# A minibinder on the surface of a SLAP domain protein

Let's begin with the surface the binder covers. Our target is a SLAP domain-containing protein from Bacillaceae, and the site is a patch of strands bordered by helices and loops, where hydrophobic side chains lie among charged ones.

Here is the target: MQTLQYESAWNKTISQQDRTLVEETFKKAALTADPIQFTPLRIDWNYKRELLVIVIVHNTTESDYTFNQEKLSLKLHDITLAEHTFTIPNLLVKAKTSMPWTFIFPVGSYQENSNIKDGRLEITR

And here is the starting minibinder, 65 residues long: QVIDEDYVDAFIWIDQNGTPWVSAEIDGEERDYEIDEFDSDEGTATFVDDDGEEVIVPVSLFSLQ

The two are predicted to dock like this:
Amino acid sequence: MQTLQYESAWNKTISQQDRTLVEETFKKAALTADPIQFTPLRIDWNYKRELLVIVIVHNTTESDYTFNQEKLSLKLHDITLAEHTFTIPNLLVKAKTSMPWTFIFPVGSYQENSNIKDGRLEITR
Amino acid sequence: QVIDEDYVDAFIWIDQNGTPWVSAEIDGEERDYEIDEFDSDEGTATFVDDDGEEVIVPVSLFSLQ
């Protein structure tokens, strides 16, 4: 059974109101057979103009998952809005577990597009 | 403590090292601040501003309208 869990820093810095919203988003997620998939939460920028793509990461498999040289794309329809390769040794997504996470896309890895907040994250290939 | 209402569109995010940040607009300028404290019941973050003053700001993970 898929469960929602929080990485320790997330667990310490999420309000009760936002926790409820993440839980509701998780419950409404229409998960596919894809082993690793994402549900959007928020897209925004920090002061350094890095693109912050905040999602629930779903591991639907029976094995723990870590991002190692994993290429991710932010897409809107057939348009690739951002693309970057991630290695995140501190993120362990356990079997049958969903976790919120921030994927930081550096300047130059995304297009300036007014619809970028409608983009959907996916693993490329 | 007194909530500072001068920070606009303040939101919290957590970087890949587990460090929490607030991104917000103050006086028409965008700023990032590393959080000193977070109150999960109030949804507020405490950080040190550019003048060295401790401030308490309401924040959210999701965009507010």
């Amino acid at each position: 059974m898929q469960t929602l869990q929080y990485e320790s820093a997330w667990n310490k810095t999420i309000s009760q109101q936002d926790r409820t919203l993440v839980e509701e988003t998780f419950k409404k997620a229409a998960l596919t057979a894809d082993p690793i998939q994402f549900t959007p939460l928020r897209i925004d920028w920090n002061y350094k103009r890095e693109l912050l793509v905040i999602v629930i990461v779903h591991n639907t498999t029976e094995s723990d998952y870590t991002f190692n040289q994993e290429k991710l794309s932010l897409k809107l329809h057939d348009i690739t809005l951002a693309e970057h390769t991630f290695t995140i040794p501190n993120l362990l997504v356990k079997a049958k577990t969903s976790m919120p996470w921030t994927f930081i896309f550096p300047v130059g890895s995304y297009q300036e597009n007014s619809n970028i907040k409608d983009g959907r994250l996916e693993i490329t290939r | 403590q007194v909530i500072d209402e001068d920070y606009v569109d303040a939101f919290i995010w957590i970087d890949q090292n587990g460090t929490p940040w607030v991104s917000a607009e103050i006086d028409g300028e965008e700023r990032d601040y590393e959080i000193d404290e977070f109150d999960s019941d109030e949804g507020t973050a405490t950080f040190v501003d550019d003048d060295g003053e401790e401030v308490i700001v309401p924040v959210s993970l999701f965009s507010l309208q």

Every structure and every shift in binding here comes from computation, not measurement. Each round mutates the parent, meaning the best design so far.

At the outset, the binder's first strand lays Phe11 and Trp13 against target Leu52. Binder Phe38 covers the target loop from Thr13 to Ser15, while binder Leu61 and Phe62, in the tail, rest by target Asp18.

## The binder's strands and neighboring loops

Round 1 brings Phe11Asp and Arg31Glu, and computed binding holds about steady. The aspartate still meets target Arg42, but leaves Leu52 and sits near the like-charged Asp44. Binder position 31 only grazes target Tyr47 either way. The contacts don't explain why this is tolerated.

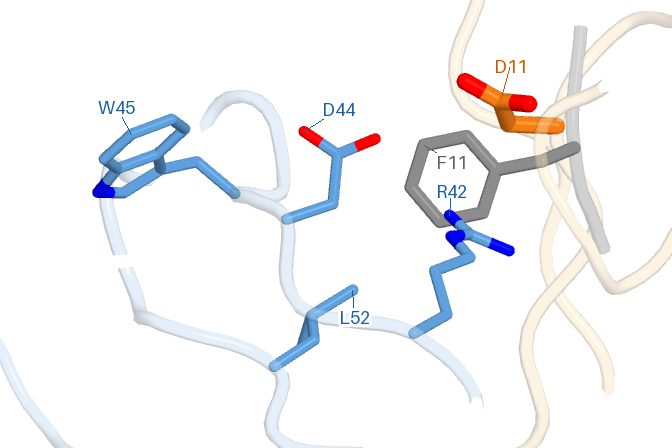
Phe11Asp, with the old side chain in gray, the new one in orange, and target Arg42, Asp44, Trp45 and Leu52 in blue. In every panel, a dashed line is a polar contact in that particular model; some don't hold up in repeat predictions, and the text doesn't count them.

In round 2, Phe38Leu with Ser40His underperforms in silico. Leucine keeps target Thr13 but loses Ile14 and Ser15. Binder position 40 trades its backbone hydrogen bond with target Gln16 for a bond to the backbone of target Lys12. Reduced coverage of this loop is a plausible cause.

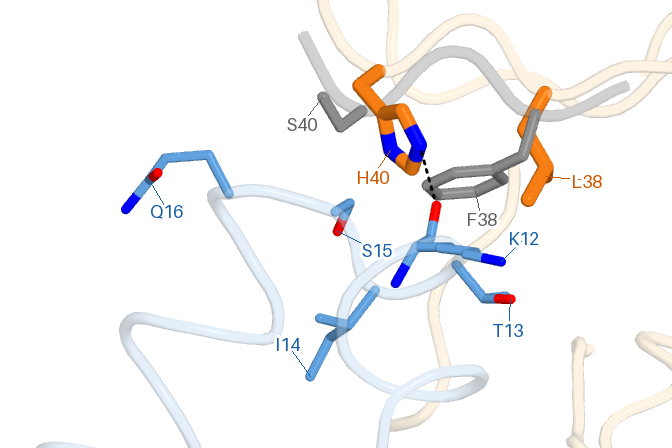
Ser40His and Phe38Leu beside target Lys12 through Gln16.

Round 3 pairs Pro20Ser with Ser63Lys, and the ranking hardly moves. Serine hydrogen-bonds to target Thr13, where proline used to pack, and lysine makes fuller contact with target Arg42. The new interactions seem worth about as much as the old.

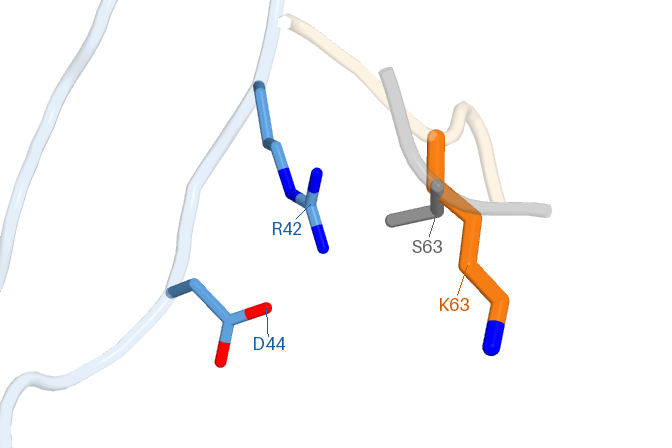
Ser63Lys near target Arg42 and Asp44.

Asp32Glu and Phe62Asn, in round 4, are computed to be neutral. Glutamate preserves the packing against target Asn46 and Tyr47 and the bond to Tyr47's backbone. Asparagine largely gives up the ring's contacts with target Asp18, Leu21, Val22 and Leu41, so that well-packed phenylalanine may contribute less than you would expect.

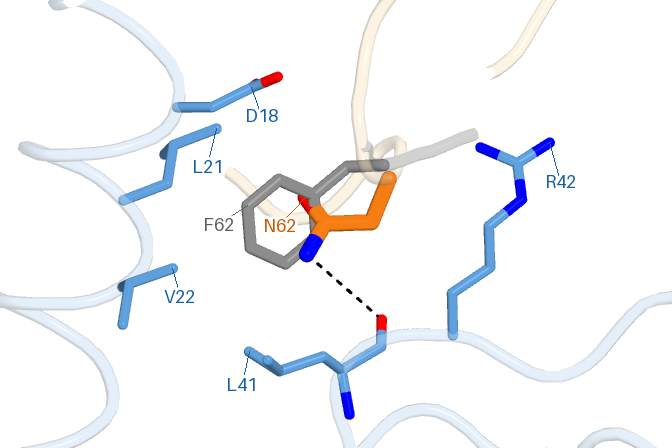
Phe62Asn facing target Asp18, Leu21, Val22, Leu41 and Arg42.

Round 5 combines Asp32Ala with Phe38Leu and ranks far worse. The binder cannot be placed reliably, so we have only the old contacts to reason from. Alanine has no side chain group to bond with target Tyr47, and leucine offers the Thr13 loop less surface. Weakening both places may be too much.

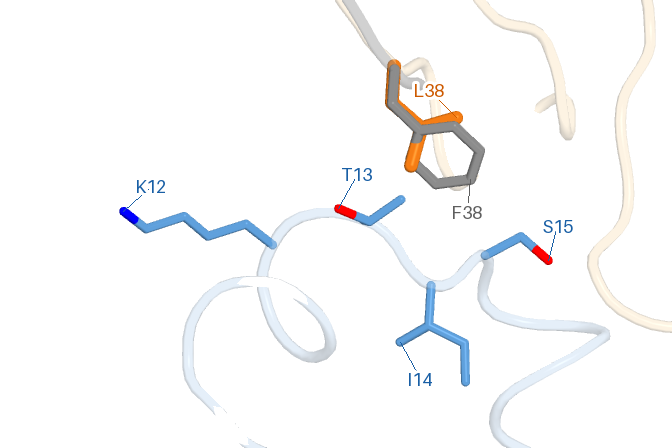
The site of Phe38Leu, with target Lys12 through Ser15.

With Ser23Asp and Phe38Leu in round 6, computed binding goes down. Position 23, previously marginal, gains a hydrogen bond to the backbone of target Tyr47. But leucine again holds only target Thr13, and binder Ser40 loses its bond to target Gln16. Suspicion falls on the recurring leucine, although it hasn't appeared alone.

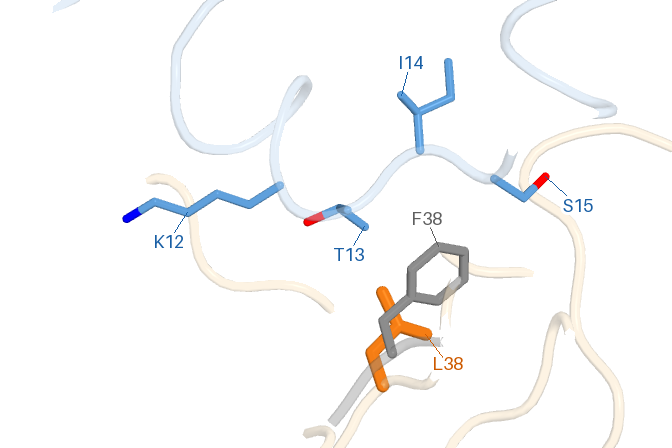
Phe38Leu against target Thr13, Ile14 and Ser15.

Round 7 introduces Phe11Met and Gln16Glu, leaving predicted binding essentially unchanged. Methionine retains target Arg42 and Asp44 but not Leu52, while binder residue 16 goes from glancing contacts to a backbone hydrogen bond with target Asn90. In this parent, position 11 apparently manages without a ring.

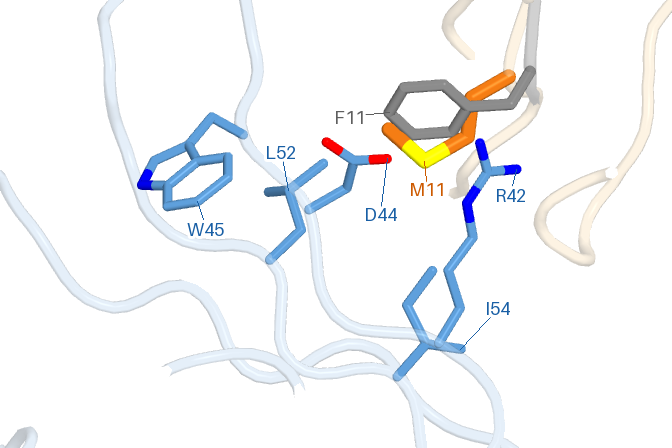
Phe11Met among target Arg42, Asp44, Leu52 and Ile54.

Gln16Ala and Thr19Pro, in round 8, are predicted to diminish binding sharply. No dependable pose emerges, though neither original residue has much contact with the target. Proline removes a backbone hydrogen-bond donor from the binder's second strand, so the trouble may lie in the fold.

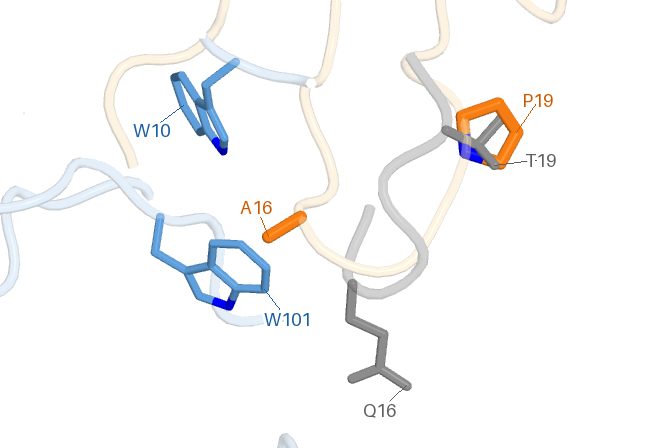
Gln16Ala and Thr19Pro, laid onto the parent's pose, near target Trp10 and Trp101.

## Around target Arg42 and the Thr13 loop

Our parent is still the starting design when round 9 makes Asp9Asn and Phe62Lys, and the pair ranks better. Position 9, previously without a steady partner, now hydrogen-bonds to target Arg42, while lysine only skims the patch that phenylalanine covered. Elsewhere, binder Phe11 reaches target Ile54, binder Trp13 reaches target Ile104, and binder Leu61 exchanges target Trp10 for Leu41. This hydrophobic packing may outweigh a lost backbone bond to target Thr102. Both mutations carry forward, and we can't divide the credit.

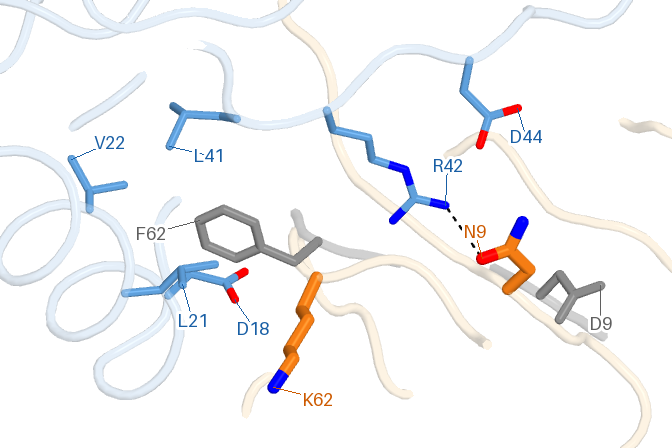
Phe62Lys and Asp9Asn around target Asp18, Leu21, Leu41 and Arg42.

Round 10, Phe38Tyr with Val59Asn, is computed to be strongly unfavorable. The ring shifts from target Ile14 and Ser15 toward Lys12, bonding to its backbone. Position 59, once peripheral, now bonds to target Thr13 and Ser15. However, the recently gained packing on target Ile54 and Ile104 disappears, and the extra hydrogen bonds seem a poor substitute.

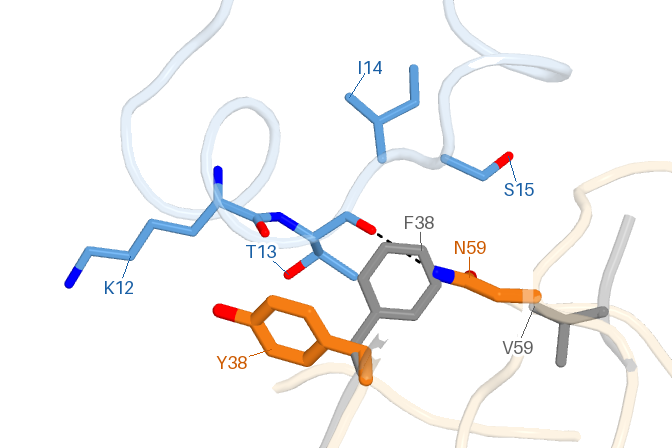
Phe38Tyr and Val59Asn along target Lys12 through Ser15.

Next come Phe38Trp and Ser60Arg in round 11, where computed binding drops steeply. Tryptophan also favors target Lys12 over Ile14 and Ser15, perhaps because it is too bulky for the original seat. Arginine loses serine's backbone bond to target Arg42, so either mutation could be responsible.

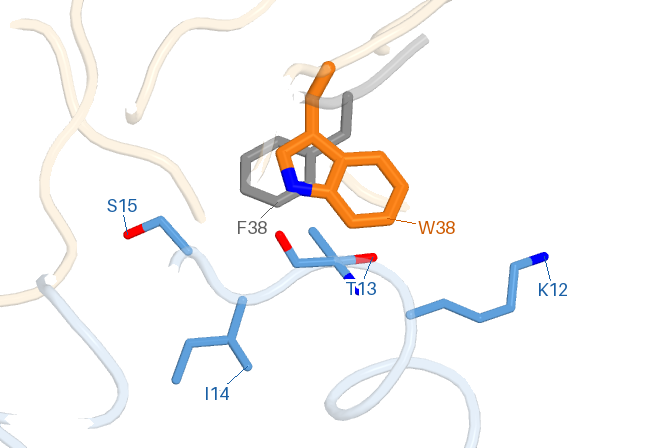
Phe38Trp next to target Lys12 through Ser15.

In round 12, Phe11Tyr plus Trp13Leu underperforms badly in silico. The whole pose shifts. Tyrosine leaves the patch around target Leu52 and Ile54 for Asn46, Tyr47 and Lys48, and leucine keeps none of tryptophan's contacts. Together, the original rings probably help position the binder on the target's strands.

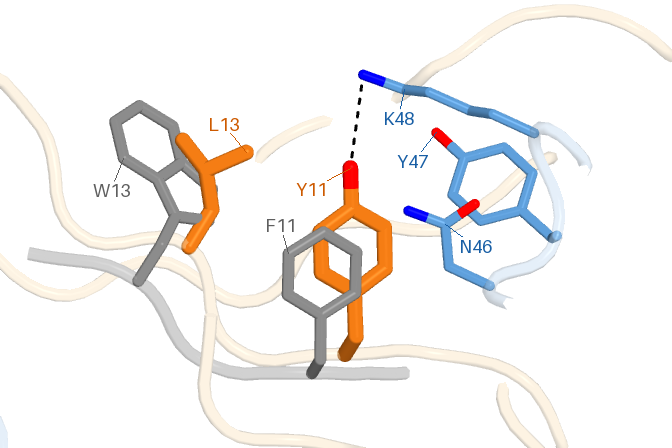
Phe11Tyr and Trp13Leu, with the old binder laid onto the new pose, by target Asn46, Tyr47 and Lys48.

Round 13 tries Ile14Trp and Asp32Asn and ranks much worse. Tryptophan leaves target Ala9, keeps Trp10, and adds contacts with target Thr13, Ile14 and Thr102. Asparagine loses target Asn46 and the bond to Tyr47's backbone. Packing on target Ile54 and Leu41 also goes, suggesting that local gains come at the expense of the wider fit.

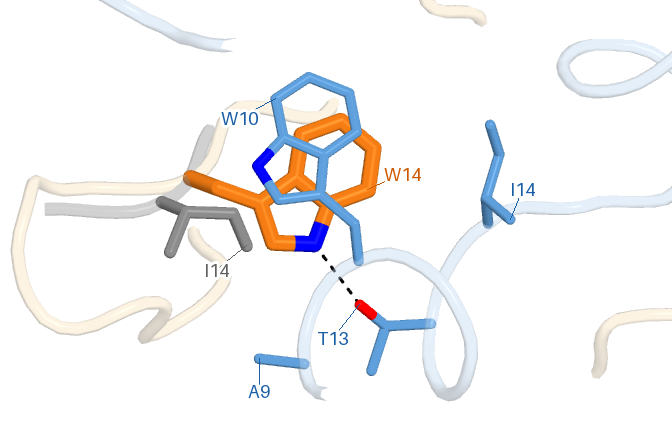
Ile14Trp beside target Ala9, Trp10, Thr13 and Ile14.

## The rim and the central packing

Glu30Leu and Ser63Glu, in round 14, are predicted to boost binding. Position 30 gives up a salt bridge with target Arg49 to lie against Trp45, whose broad ring suits a leucine. Position 63, which only brushed target Arg42, now packs against it and forms a salt bridge with Lys117, despite the nearby negative charge of target Asp44. Either change could supply the gain, and both enter the new parent.

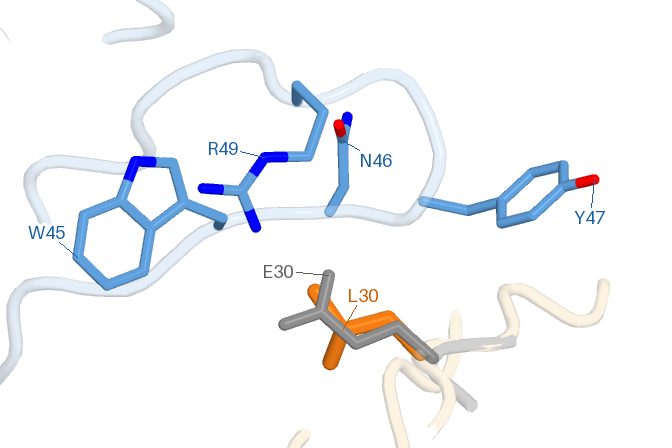
Glu30Leu near target Trp45, Asn46, Tyr47 and Arg49.

Round 15 adds Gly18Glu and Ile26Lys, and ranks level with that parent. Where glycine grazed target Ala9, glutamate bonds to target Asn90 but also approaches Glu7, so attraction and repulsion may cancel. Binder position 26 has no lasting contact before or after.

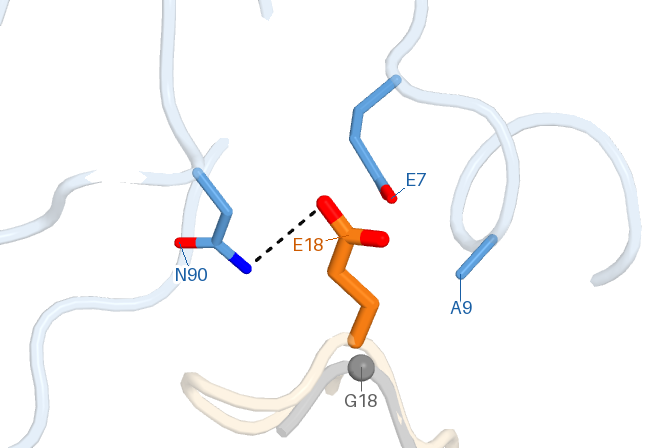
Gly18Glu among target Glu7, Ala9 and Asn90.

With Phe11Ile and Lys62Ala in round 16, computed binding falls a long way. Isoleucine keeps only target Arg42, losing Asp44, Leu52 and Ile54. Position 62 remains marginal, but its neighbor Leu61 leaves target Leu21 and Leu41. Since earlier replacements of Phe11 were tolerated, either the ring matters more in this parent or the rearranged tail contributes.

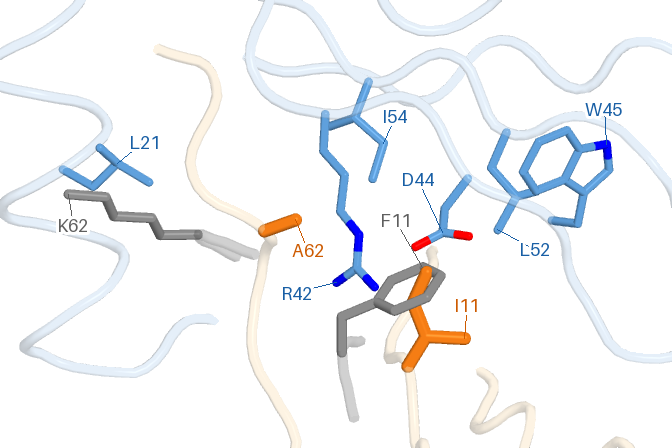
Phe11Ile and Lys62Ala with target Leu21, Arg42, Leu52 and Ile54.

Round 17, Gln16Glu with Ser40Pro, makes no clear difference in silico. Glutamate again picks up a backbone bond to target Asn90. Proline preserves serine's backbone bond with target Gln16, presumably through the carbonyl oxygen, which both residues have.

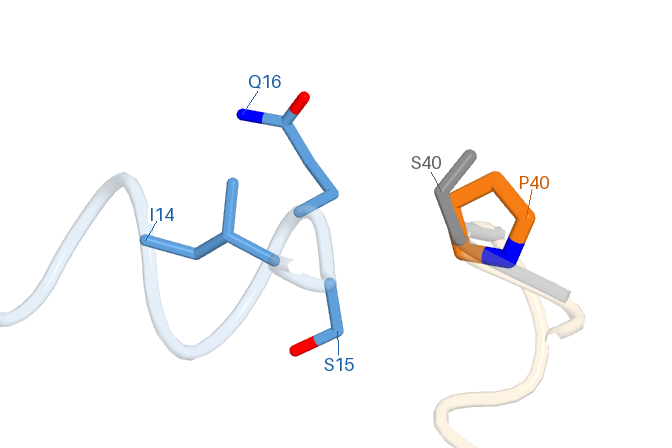
Ser40Pro alongside target Ile14, Ser15 and Gln16.

Ile12Met and Phe38Tyr, in round 18, are computed to be highly unfavorable. Methionine stays on target Thr13, and tyrosine keeps phenylalanine's packing while adding hydrogen bonds to target Ser15. These local contacts don't explain the result. A possible clue lies farther off, where binder Leu61 again loses target Leu21 and Leu41.

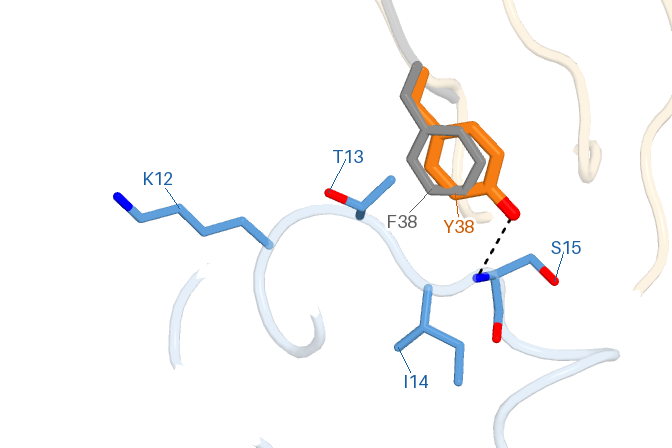
Phe38Tyr against target Thr13, Ile14 and Ser15.

Round 19 makes Phe11Gln and Leu61Asn, and the design ranks far worse. There is no trustworthy pose to inspect. In the parent, both residues touch target Ile54 and its hydrophobic neighbors, a surface that polar amides would probably cover poorly.

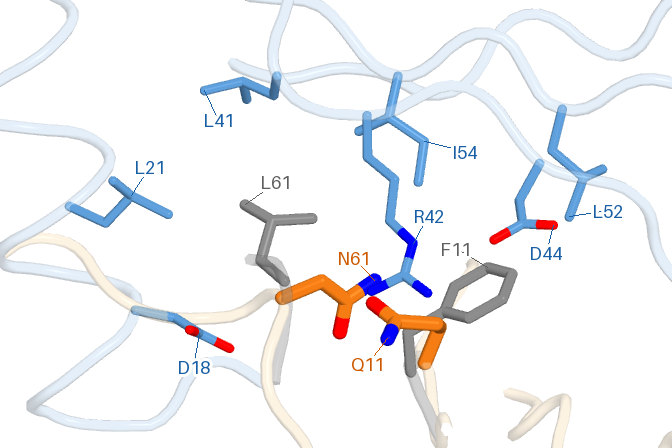
Leu61Asn and Phe11Gln, laid onto the parent's pose, near target Leu21, Leu41, Arg42, Leu52 and Ile54.

## The whole interface

The best design is the one from round 14. It carries Asp9Asn, Glu30Leu, Phe62Lys and Ser63Glu, and it far outperforms the start in silico, with a confidently predicted interface.

Here is its sequence: QVIDEDYVNAFIWIDQNGTPWVSAEIDGELRDYEIDEFDSDEGTATFVDDDGEEVIVPVSLKELQ

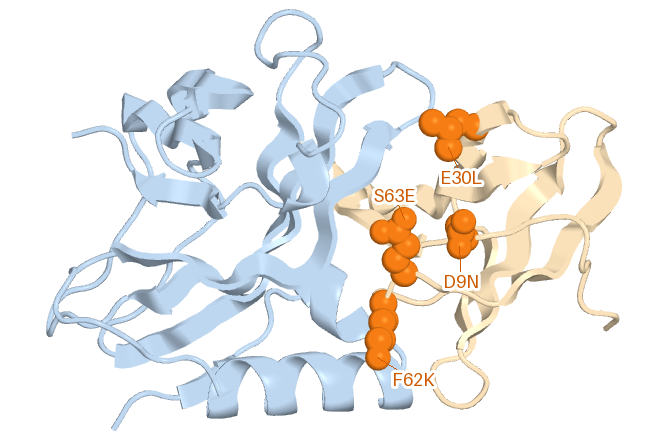
The final complex, with the target in pale blue, the binder in pale orange, and side chains that differ from the start as orange spheres.

So what does this target want? The mutations come in pairs, so our reading of any single position is an inference. The predictions favor a hydrophobic center, with binder Phe11 and Trp13 over target Leu52, Ile54 and Ile104, and binder Leu61 against target Leu21, Leu41 and Ile54. They also favor phenylalanine at binder position 38, on the target's Thr13 loop. Every design with leucine, tyrosine or tryptophan there ranks worse.

Around that center, the predictions favor an acidic side chain at binder position 32 for the backbone of target Tyr47, and intact backbone bonds from binder positions 40, 60 and 61. At the binder's rim, they prefer asparagine at 9 together with lysine at 62, where no ring seems needed, and leucine at 30 on target Trp45 together with glutamate at 63 by target Lys117.

They argue against proline at binder position 19, extra bulk at 14, and making 11 and 61 polar together. They also warn us against judging a mutation by its new hydrogen bonds before checking what becomes of the packing elsewhere.